Engineer: The target is a PIN domain nuclease from a Verrucomicrobiota bacterium, and the binder is a nanobody. Before we name any residue, here are the two chains.

Target sequence: MATTRARRVGMTGLLDTNVALYLLGGRLAARLPTGSYGVSVITEMELLAWPSLTTEEEKKVRQFLGQLVICELTPTIRARAVQLRREQHLKLPDAVVCATAMEFGVELWTNDTTLAKVPGLACRAVNLLA
Starting nanobody sequence: QVQLVESGGGLVQAGGSLRLSCAASGITSPIIIMGWYRQAPGKERELVAGILARNGDTYYADSVKGRFTISRDNAKNTVYLQMNSLKPEDTAVYYCAASTLRDSGQLYWGQGTQVTVSS

The two are predicted to dock like this:
């Protein structure tokens, strides 16, 4: 059932912004399993909107993002995010991230226990370096 | 380079509270993560709590969740650890740590501050 969407994109999982930042910061205890990982445009914008980046730092952020699938905010994802915000009382950025993972049919990699409770959302926690 | 200076450690009775501070200076690249680690005698250094500088989200070791709170004053580049309901097993040297965007695979460490919790 979920194979059509996952096979079409080939994505292994979606990272929330915190997990993407842990990955960028070198704080994950284990390397991500081999695969293709994505982020929502919310995460892309949050990283690129870092205040006062130098040219070299912006290049580093763009190189990092270039290793990820950037999941666009489609009309279908927007509609699902609105529904999640109404029904689950999620802040809008979280609703977009959850809706993105649901539309791609992949696990959301997150340590946020509130998101792990969203019906129909598969979540996977990460371990941080001790 | 980034320099981290901890303060606020000391001796306290079980059930008491302490607040640790970590001041960061020499910042030439955005901080990604700041956090607290601890090391008790004869044990490995372990994560206590961390905060993502970009968005303020926090994370905690299970052993301190509900008792400790990490926070950050963005204007002062200072991170705090409020430690409540302290237990003798919280006795350790507490270290502040930070990762920056330019050196993202590397942690900068403070010198540590001793926390001793007596029964």
């Amino acid at each position: 059932m979920a194979t059509t969407r996952a096979r079409r994109v080939g994505m292994t999982g979606l990272l929330d912004t915190n997990v993407a930042l842990y990955l960028l910061g070198g704080r994950l205890a284990a390397r991500l399993p081999t695969g293709s990982y994505g982020v929502s445009v919310i995460t892309e914008m949050e990283l690129l909107a870092w205040p006062s980046l130098t040219t070299e730092e912006e290049k580093k952020v763009r190189q990092f993002l270039g290793q990820l699938v950037i999941c666009e905010l489609t009309p279908t994802i927007r509609a699902r995010a609105v529904q999640l915000r109404r029904e689950q009382h999620l802040k809008l950025p979280d609703a977009v991230v959850c809706a993105t993972a649901m539309e791609f049919g992949v696990e959301l990699w997150t340590n946020d226990t509130t998101l792990a409770k969203v019906p129909g959302l598969a979540c996977r926690a990460v371990n941080l370096l001790a | 380079q980034v320099q981290l200076v901890e303060s606020g450690g000391g001796l306290v009775q079980a059930g008491g509270s302490l607040r640790l501070s970590c001041a960061a200076s020499g910042i030439t690249s955005p901080i990604i993560i700041m956090g607290w680690y601890r090391q008790a005698p004869g044990k490995e250094r372990e994560l206590v709590a961390g905060i993502l500088a970009r968005n303020g989200d926090t994370y905690y070791a299970d052993s301190v969740k509900g008792r400790f709170t990490i926070s950050r004053d963005n204007a002062k580049n200072t991170v705090y650890l409020q430690m409540n309901s302290l237990k003798p097993e919280d006795t350790a040297v507490y270290y502040c740590a930070a990762s920056t965007l330019r050196d993202s695979g590397q942690l900068y460490w403070g010198q540590g501050t001793q926390v001793t919790v007596s029964s």

Engineer: How does the starting design sit on the target?

Analyst: Nobody has measured binding here; the structures and the outcomes alike are computed by a structure prediction model. Numbering runs sequentially along each chain, not by an antibody scheme. In the model, all three CDR loops touch the target. From CDR1, the binder's Ser29 hydrogen-bonds to the target's Glu57, Pro30 and Ile32 rest against Trp50, and Ile33 lies on Tyr22 and Arg27. From CDR2, Leu52 covers Asn18, Leu21 and Tyr22, Arg54 bonds to the backbone of Glu46 and Ala49, and Asn55 and Asp57 bond to Asn18. From CDR3, Leu101 fills a greasy patch around Leu24, Trp50 and Val61, Arg102 forms a salt bridge with Glu57, and Ser104 bonds to Lys60. This design is the first parent.

Engineer: The first mutant pairs Ser29 to Arg in CDR1 with Asp57 to Asn in CDR2. Do these replacements weaken or strengthen the binder's grip on the target?

Analyst: They weaken it, by a large margin in the prediction, so the parent stays. In the parent, Ser29 bonds to the target's Glu57, and Asp57 both bonds to and packs against Asn18. The mutant has no pose the model trusts, so its contacts can't explain the drop, and the two replacements can't be judged separately.

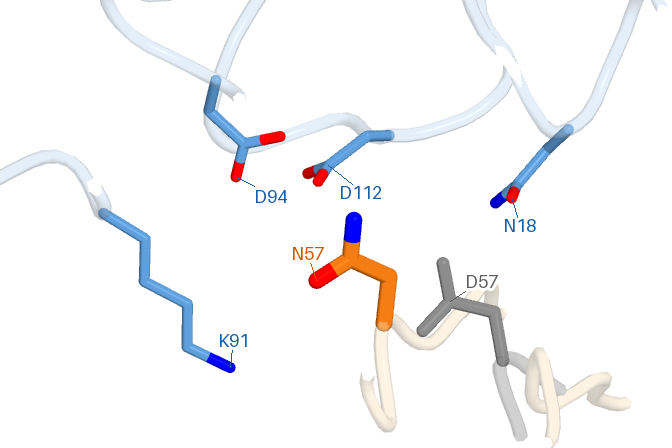
Asp57 to Asn, with the old side chain in gray, the new one in orange and target residues, including Asn18 and Lys91, in blue. Here and below, any dashes link polar atoms that lie close in one sampled model; some don't hold up in repeat predictions, and the text doesn't count them.

Engineer: How would Ile33 to Glu in CDR1, together with Arg54 to Ile in CDR2, change the interaction?

Analyst: The model expects them to strengthen it, and both carry forward into a new parent. Ile33 was lying on the target's Tyr22 and Arg27; Glu33 forms a salt bridge with Arg27 instead. Arg54 gives up its bonds to the backbone of Glu46 and Ala49, while Ile54 packs on Leu21, Glu46, Leu47 and Trp50. Opposite charges at 33 and a greasy side chain among largely greasy neighbors at 54 are plausible reasons, but this mutant doesn't say which matters more.

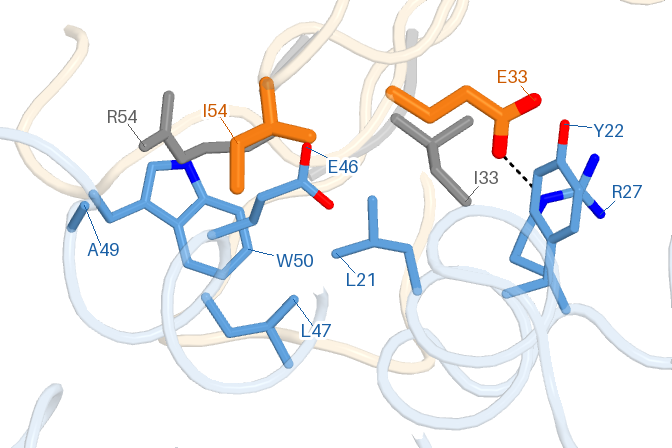
Ile33 to Glu and Arg54 to Ile, drawn with target residues including Arg27, Leu21, Leu47 and Trp50.

Engineer: Where does the Ser29 to Phe mutant, in CDR1, land relative to the parent?

Analyst: Far below it in the prediction, so the replacement is dropped. Ser29 bonds to the target's Glu57, whereas the model can't place Phe29 with any confidence. A likely reason is that a bulky, nonpolar ring is a poor substitute for a small polar side chain beside an acid.

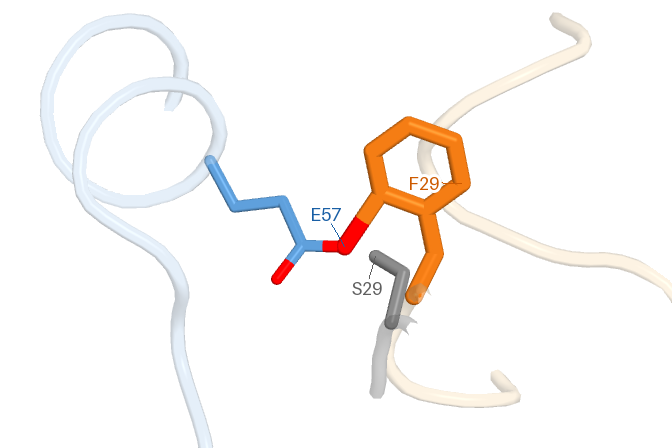
Ser29 to Phe, drawn with Glu57 of the target.

Engineer: How does Leu101 to Ile, in CDR3, alter the way the binder recognizes the target?

Analyst: Predicted recognition is essentially unchanged, and the parent keeps Leu101. Ile101 still packs on the target's Trp50, Glu57 and Val61, and its backbone still bonds to Lys60; only the touch on Leu24 goes. The two side chains are equally greasy and alike in size, which probably explains the tie.

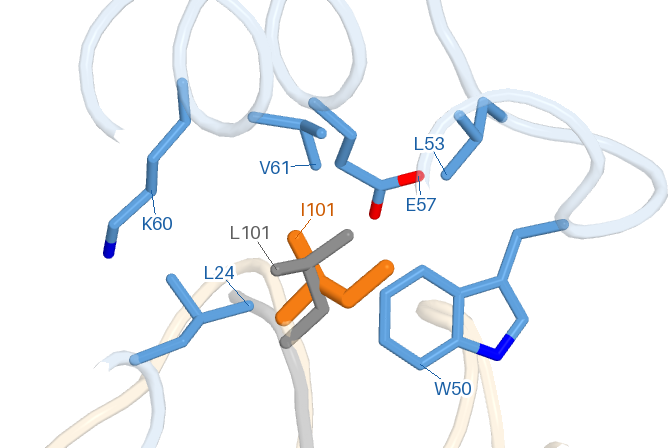
Leu101 to Ile, drawn with target residues including Leu24, Trp50, Glu57 and Val61.

Engineer: Is Ser104 to Ala, also in CDR3, expected to be affinity-enhancing or affinity-reducing?

Analyst: Expected to be neither; the parent stays as it is. Ser104 bonds to Lys60 and to the backbone of Leu24 on the target, and Ala104 keeps only faint contact there. Losing those bonds costs little in the prediction, which suggests they add little to this interface.

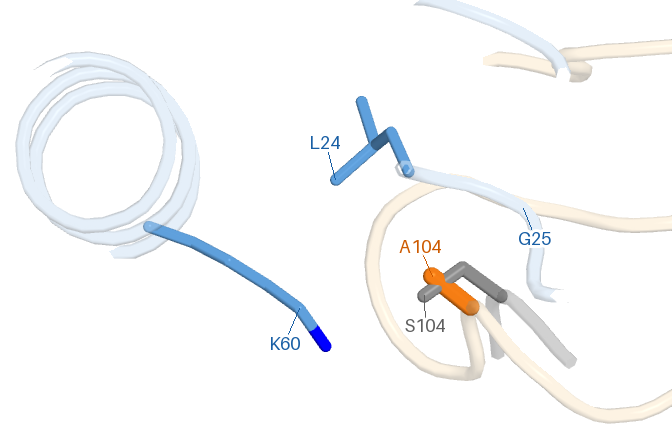
Ser104 to Ala, drawn with Leu24, Gly25 and Lys60 of the target.

Engineer: After Pro30 to Phe in CDR1, does the binder attach to the target better than before?

Analyst: No, the prediction has it attaching less well, and the parent keeps Pro30. Phe30 still packs on the target's Trp50, and its backbone gains a bond to Glu57. Its neighbors lose more: Ile32 leaves Trp50, Ile54 leaves Glu46, and Arg102 loses its salt bridge with Glu57. The larger ring may be crowding them.

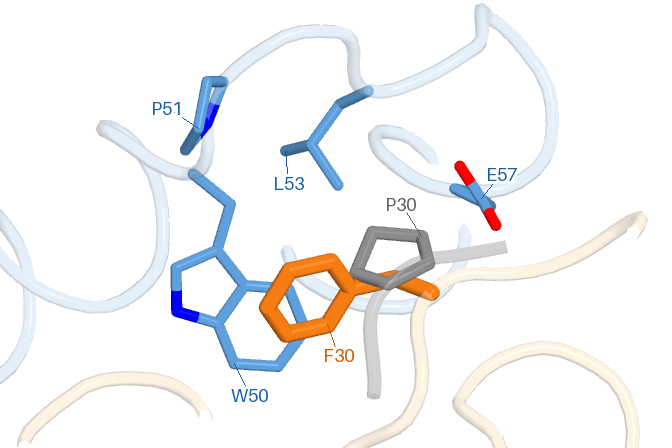
Pro30 to Phe, drawn with target residues including Trp50, Leu53 and Glu57.

Engineer: Does Ser99 to Gln, in CDR3, weaken or strengthen the grip?

Analyst: It strengthens it in the prediction, and Gln99 joins the parent. Ser99 bonded to the backbone of the target's Gly25 in the starting design but has no steady contact in the current parent. Gln99 packs on Gly25 and bonds to its backbone, probably because the longer polar side chain can reach it. Pro30 also picks up Leu53, while Leu101 lets go of Leu24.

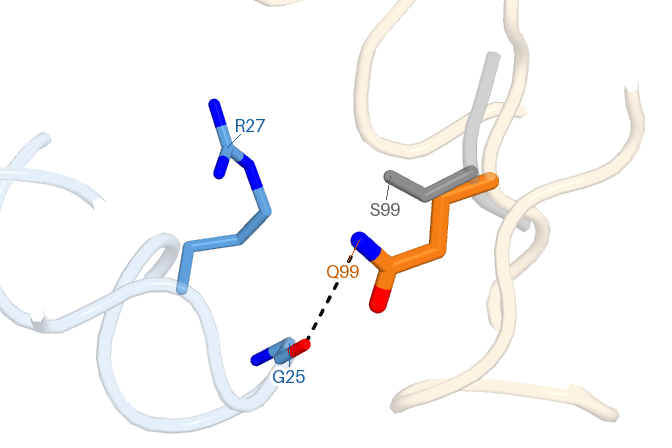
Ser99 to Gln, drawn with Gly25 and Arg27 of the target.

Engineer: How would Ser104 to Lys change the interaction with the target?

Analyst: The model expects it to weaken it greatly, so Ser104 remains. In the parent, Ser104 packs on the target's Leu24 and bonds to Lys60. With Lys104 there is no reliable pose to read. Two positive charges close together would repel, which may be why lysine fails at a position where alanine is tolerated.

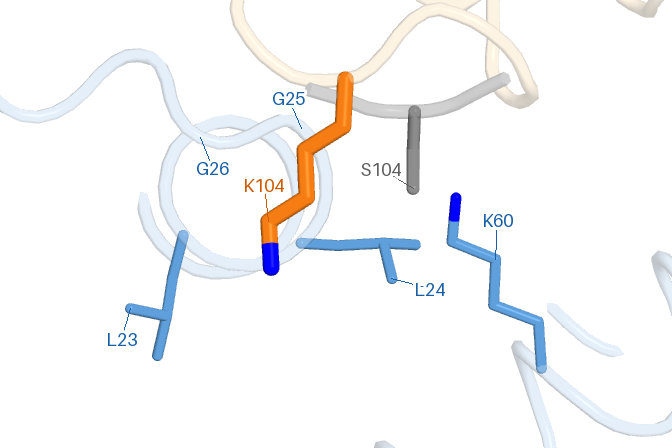
Ser104 to Lys, drawn with target residues including Leu24, Gly25 and Lys60.

Engineer: Where does Ile31 to Met, in CDR1, land relative to the parent?

Analyst: On par in the prediction, and the parent keeps Ile31. Both side chains only graze the target's Trp50, so swapping one greasy residue for another has little to act on.

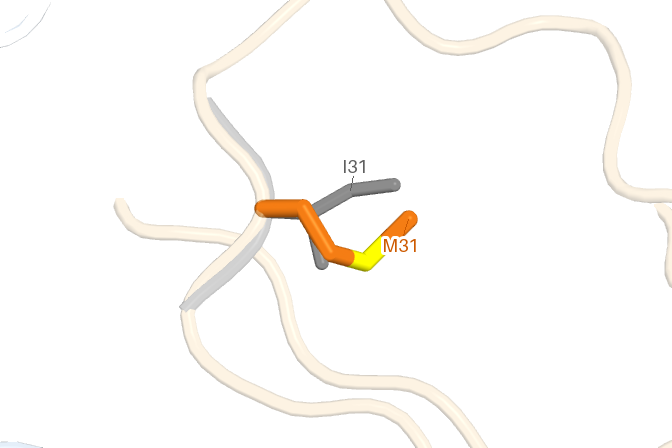
Ile31 to Met, with no target residue close enough to be drawn.

Engineer: How does Ile32 to Phe, next door in CDR1, alter recognition?

Analyst: Predicted recognition worsens sharply, and Ile32 stays. Ile32 packs on the target's Leu21, Leu24 and Trp50. Phe32 keeps Trp50 and adds Gly25 but loses both leucines, and Pro30 loses Leu53. The ring is probably too bulky for a spot that suits a compact aliphatic side chain.

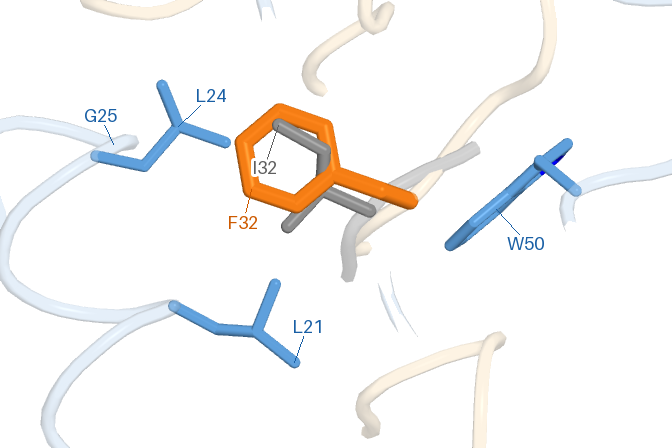
Ile32 to Phe, drawn with Leu21, Leu24, Gly25 and Trp50 of the target.

Engineer: Is Ile32 to Tyr expected to be affinity-enhancing or affinity-reducing?

Analyst: Expected to be strongly reducing, so the parent is unchanged. Yet Tyr32 keeps Leu21, Leu24 and Trp50 and even gains a bond to the backbone of Gly25, all on the target. The losses are nearby: Pro30 leaves Leu53, as it does with Phe32, and the backbone of Leu101 loses Lys60. Those changes look small for so large a drop, so the contacts explain it only in part.

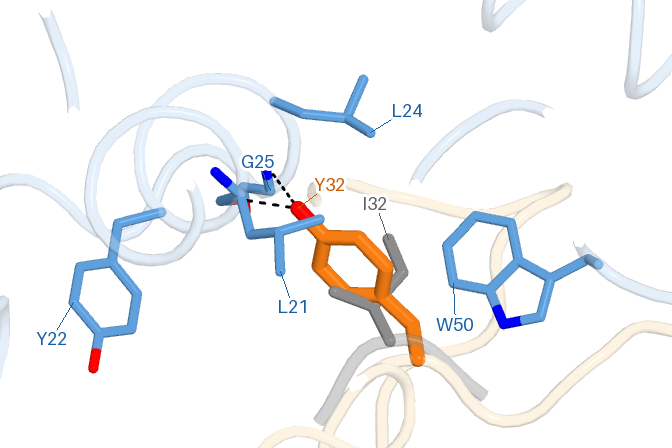
Ile32 to Tyr, drawn with target residues including Leu21, Leu24, Gly25 and Trp50.

Engineer: With Gln99 to Pro and Arg102 to Lys, both in CDR3, does the binder attach better than before?

Analyst: No, far less well by the prediction, and neither is kept. Pro99 loses the bond to the backbone of the target's Gly25 and packs on Arg27 instead. Arg102 had a salt bridge with Glu57 and a backbone bond to Lys60; Lys102 holds no steady contact, despite having the same charge. Losing the salt bridge is a likely factor, but the pair can't be separated.

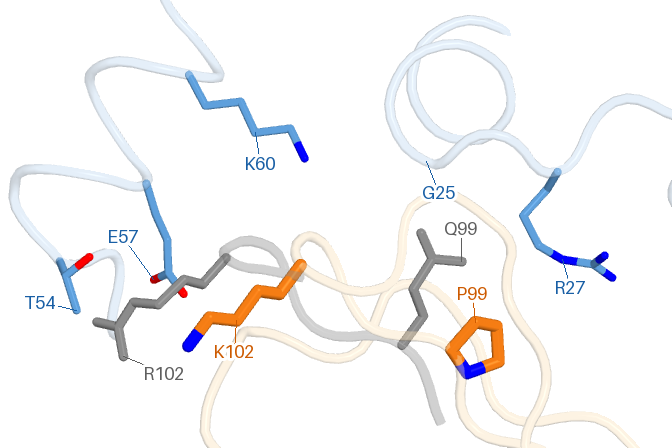
Gln99 to Pro and Arg102 to Lys, drawn with target residues including Gly25, Arg27, Glu57 and Lys60.

Engineer: Does Leu107 to Phe, late in CDR3, weaken or strengthen the grip?

Analyst: It strengthens it in the prediction, and Phe107 enters the parent. Leu107 has no steady contact in the parent, whereas Phe107 packs on the target's Arg27, where Glu33 now packs as well as forming its salt bridge. An aromatic ring is a favorable neighbor for a positive charge, which probably helps.

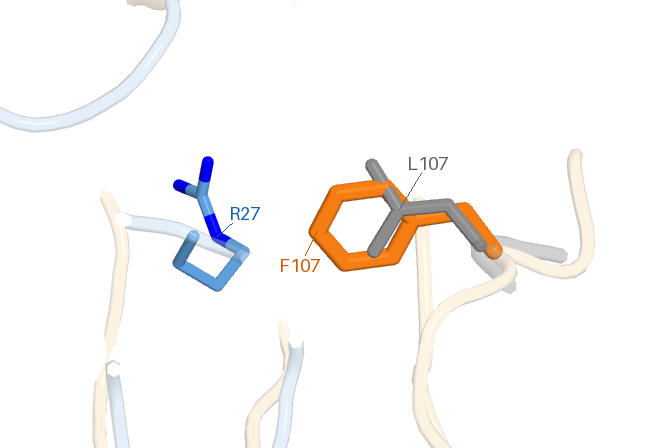
Leu107 to Phe, drawn with Arg27 of the target.

Engineer: How would Pro30 to Thr in CDR1, together with Leu101 to Phe in CDR3, change the interaction?

Analyst: The model expects them to weaken it greatly, so both are dropped. Thr30 keeps the target's Trp50 and Leu53 and adds bonds to Glu57. Phe101 packs on more of the greasy patch, including Leu24 and Leu53, but its backbone loses Lys60. Elsewhere, Leu47 leaves Ala130 and Leu52 leaves Leu21. These contacts don't account for the size of the drop, nor do they show which replacement is to blame.

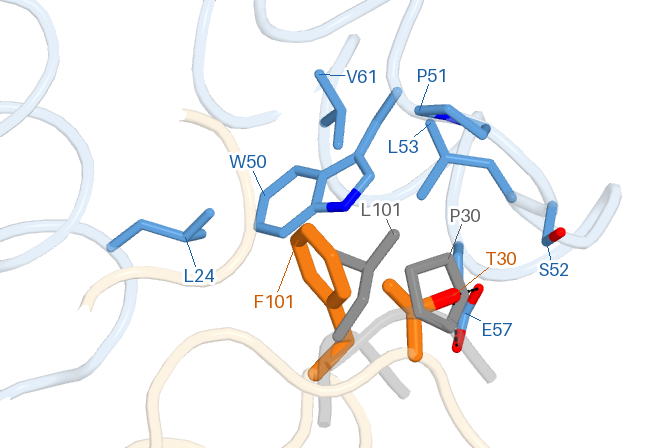
Pro30 to Thr and Leu101 to Phe, drawn with target residues including Leu24, Trp50, Leu53 and Glu57.

Engineer: Where does Glu33 to Gly, in CDR1, land relative to the parent?

Analyst: Far below it in the prediction, so Glu33 stays. Glu33 packs on the target's Arg27 and forms a salt bridge with it; Gly33 has no side chain to do either. As a lone replacement, this points to Glu33 itself as important in the current parent.

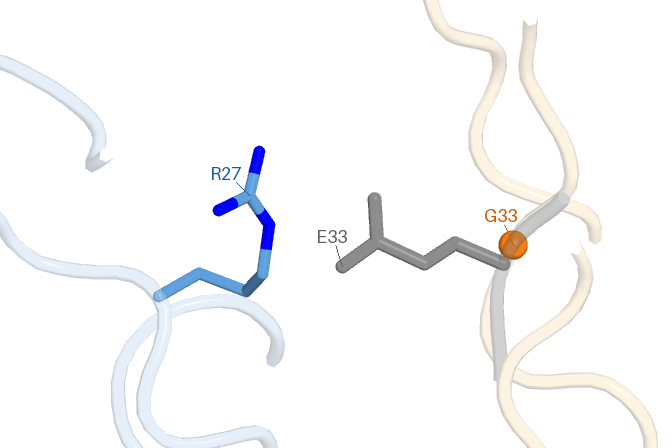
Glu33 to Gly, drawn with Arg27 of the target.

Engineer: How does Thr28 to Lys, at the start of CDR1, alter recognition?

Analyst: Predicted recognition is about the same, and the parent keeps Thr28. Either side chain only brushes the target's Glu57. Lysine's charge could in principle suit that acid, but the model shows no firm contact.

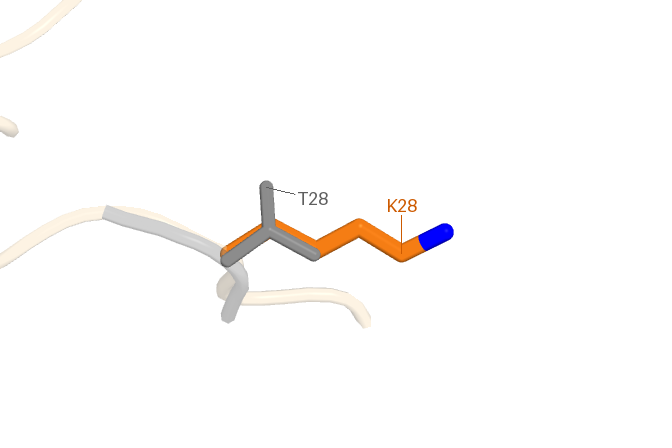
Thr28 to Lys, with no target residue close enough to be drawn.

Engineer: Are Leu52 to Ala and Asp57 to Gly, both in CDR2, expected to be affinity-enhancing or affinity-reducing?

Analyst: Expected to be reducing, so the parent keeps Leu52 and Asp57. Ala52 still packs on the target's Asn18 but loses Leu21 and Tyr22, and Gly57 loses the bond to Asn18. Asn55 also switches its bond from Asn18 to Glu46. Trimming both side chains probably removes useful contact, though their shares can't be told apart.

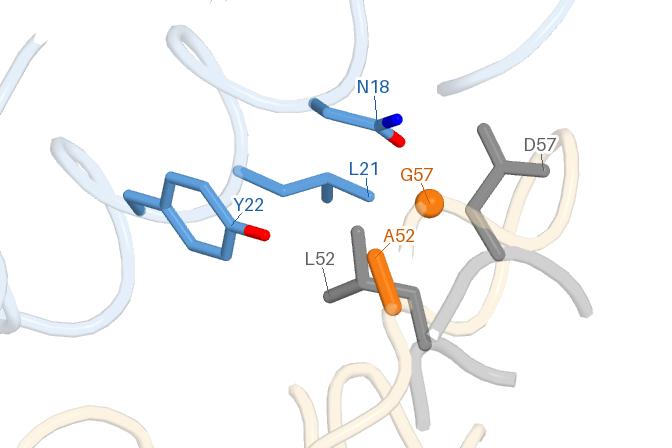
Leu52 to Ala and Asp57 to Gly, drawn with Asn18, Leu21 and Tyr22 of the target.

Engineer: Which design is the best overall?

Analyst: The parent as it now stands, carrying Ile33 to Glu, Arg54 to Ile, Ser99 to Gln and Leu107 to Phe. It is predicted to be far better than the starting design.

Final nanobody sequence: QVQLVESGGGLVQAGGSLRLSCAASGITSPIIEMGWYRQAPGKERELVAGILAINGDTYYADSVKGRFTISRDNAKNTVYLQMNSLKPEDTAVYYCAAQTLRDSGQFYWGQGTQVTVSS

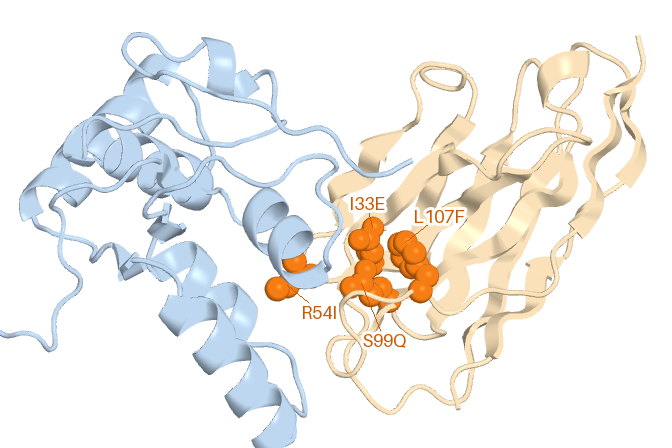
The whole final complex, with the target in pale blue, the binder in pale orange and the side chains that differ from the start as orange spheres.

Engineer: So what does this target want from a binder?

Analyst: The predictions favor matching each patch of the target with its own chemistry. Around the target's Arg27, they favor an acid at binder position 33 and an aromatic ring at 107. Around Trp50, Leu24 and Val61, they favor compact greasy side chains: isoleucine at 32, where both aromatic rings fare much worse, and leucine or isoleucine at 101. Proline looks best at 30, though threonine was tried only alongside Phe101. Isoleucine at 54 suits the neighboring greasy surface, but it arrived with Glu33, so its own share is unknown.

Near the acidic Glu57, the model favors keeping a small polar serine at 29 and probably arginine at 102, though lysine there was tested only with Pro99. Glutamine at 99 suits Gly25. By Asn18, keeping Leu52 and Asp57 looks sensible, with the same caution about paired replacements. Beside Lys60, position 104 tolerates serine or alanine, but an added positive charge is best avoided. Positions 28 and 31 hardly touch the target, and the single replacement tried at each changes little.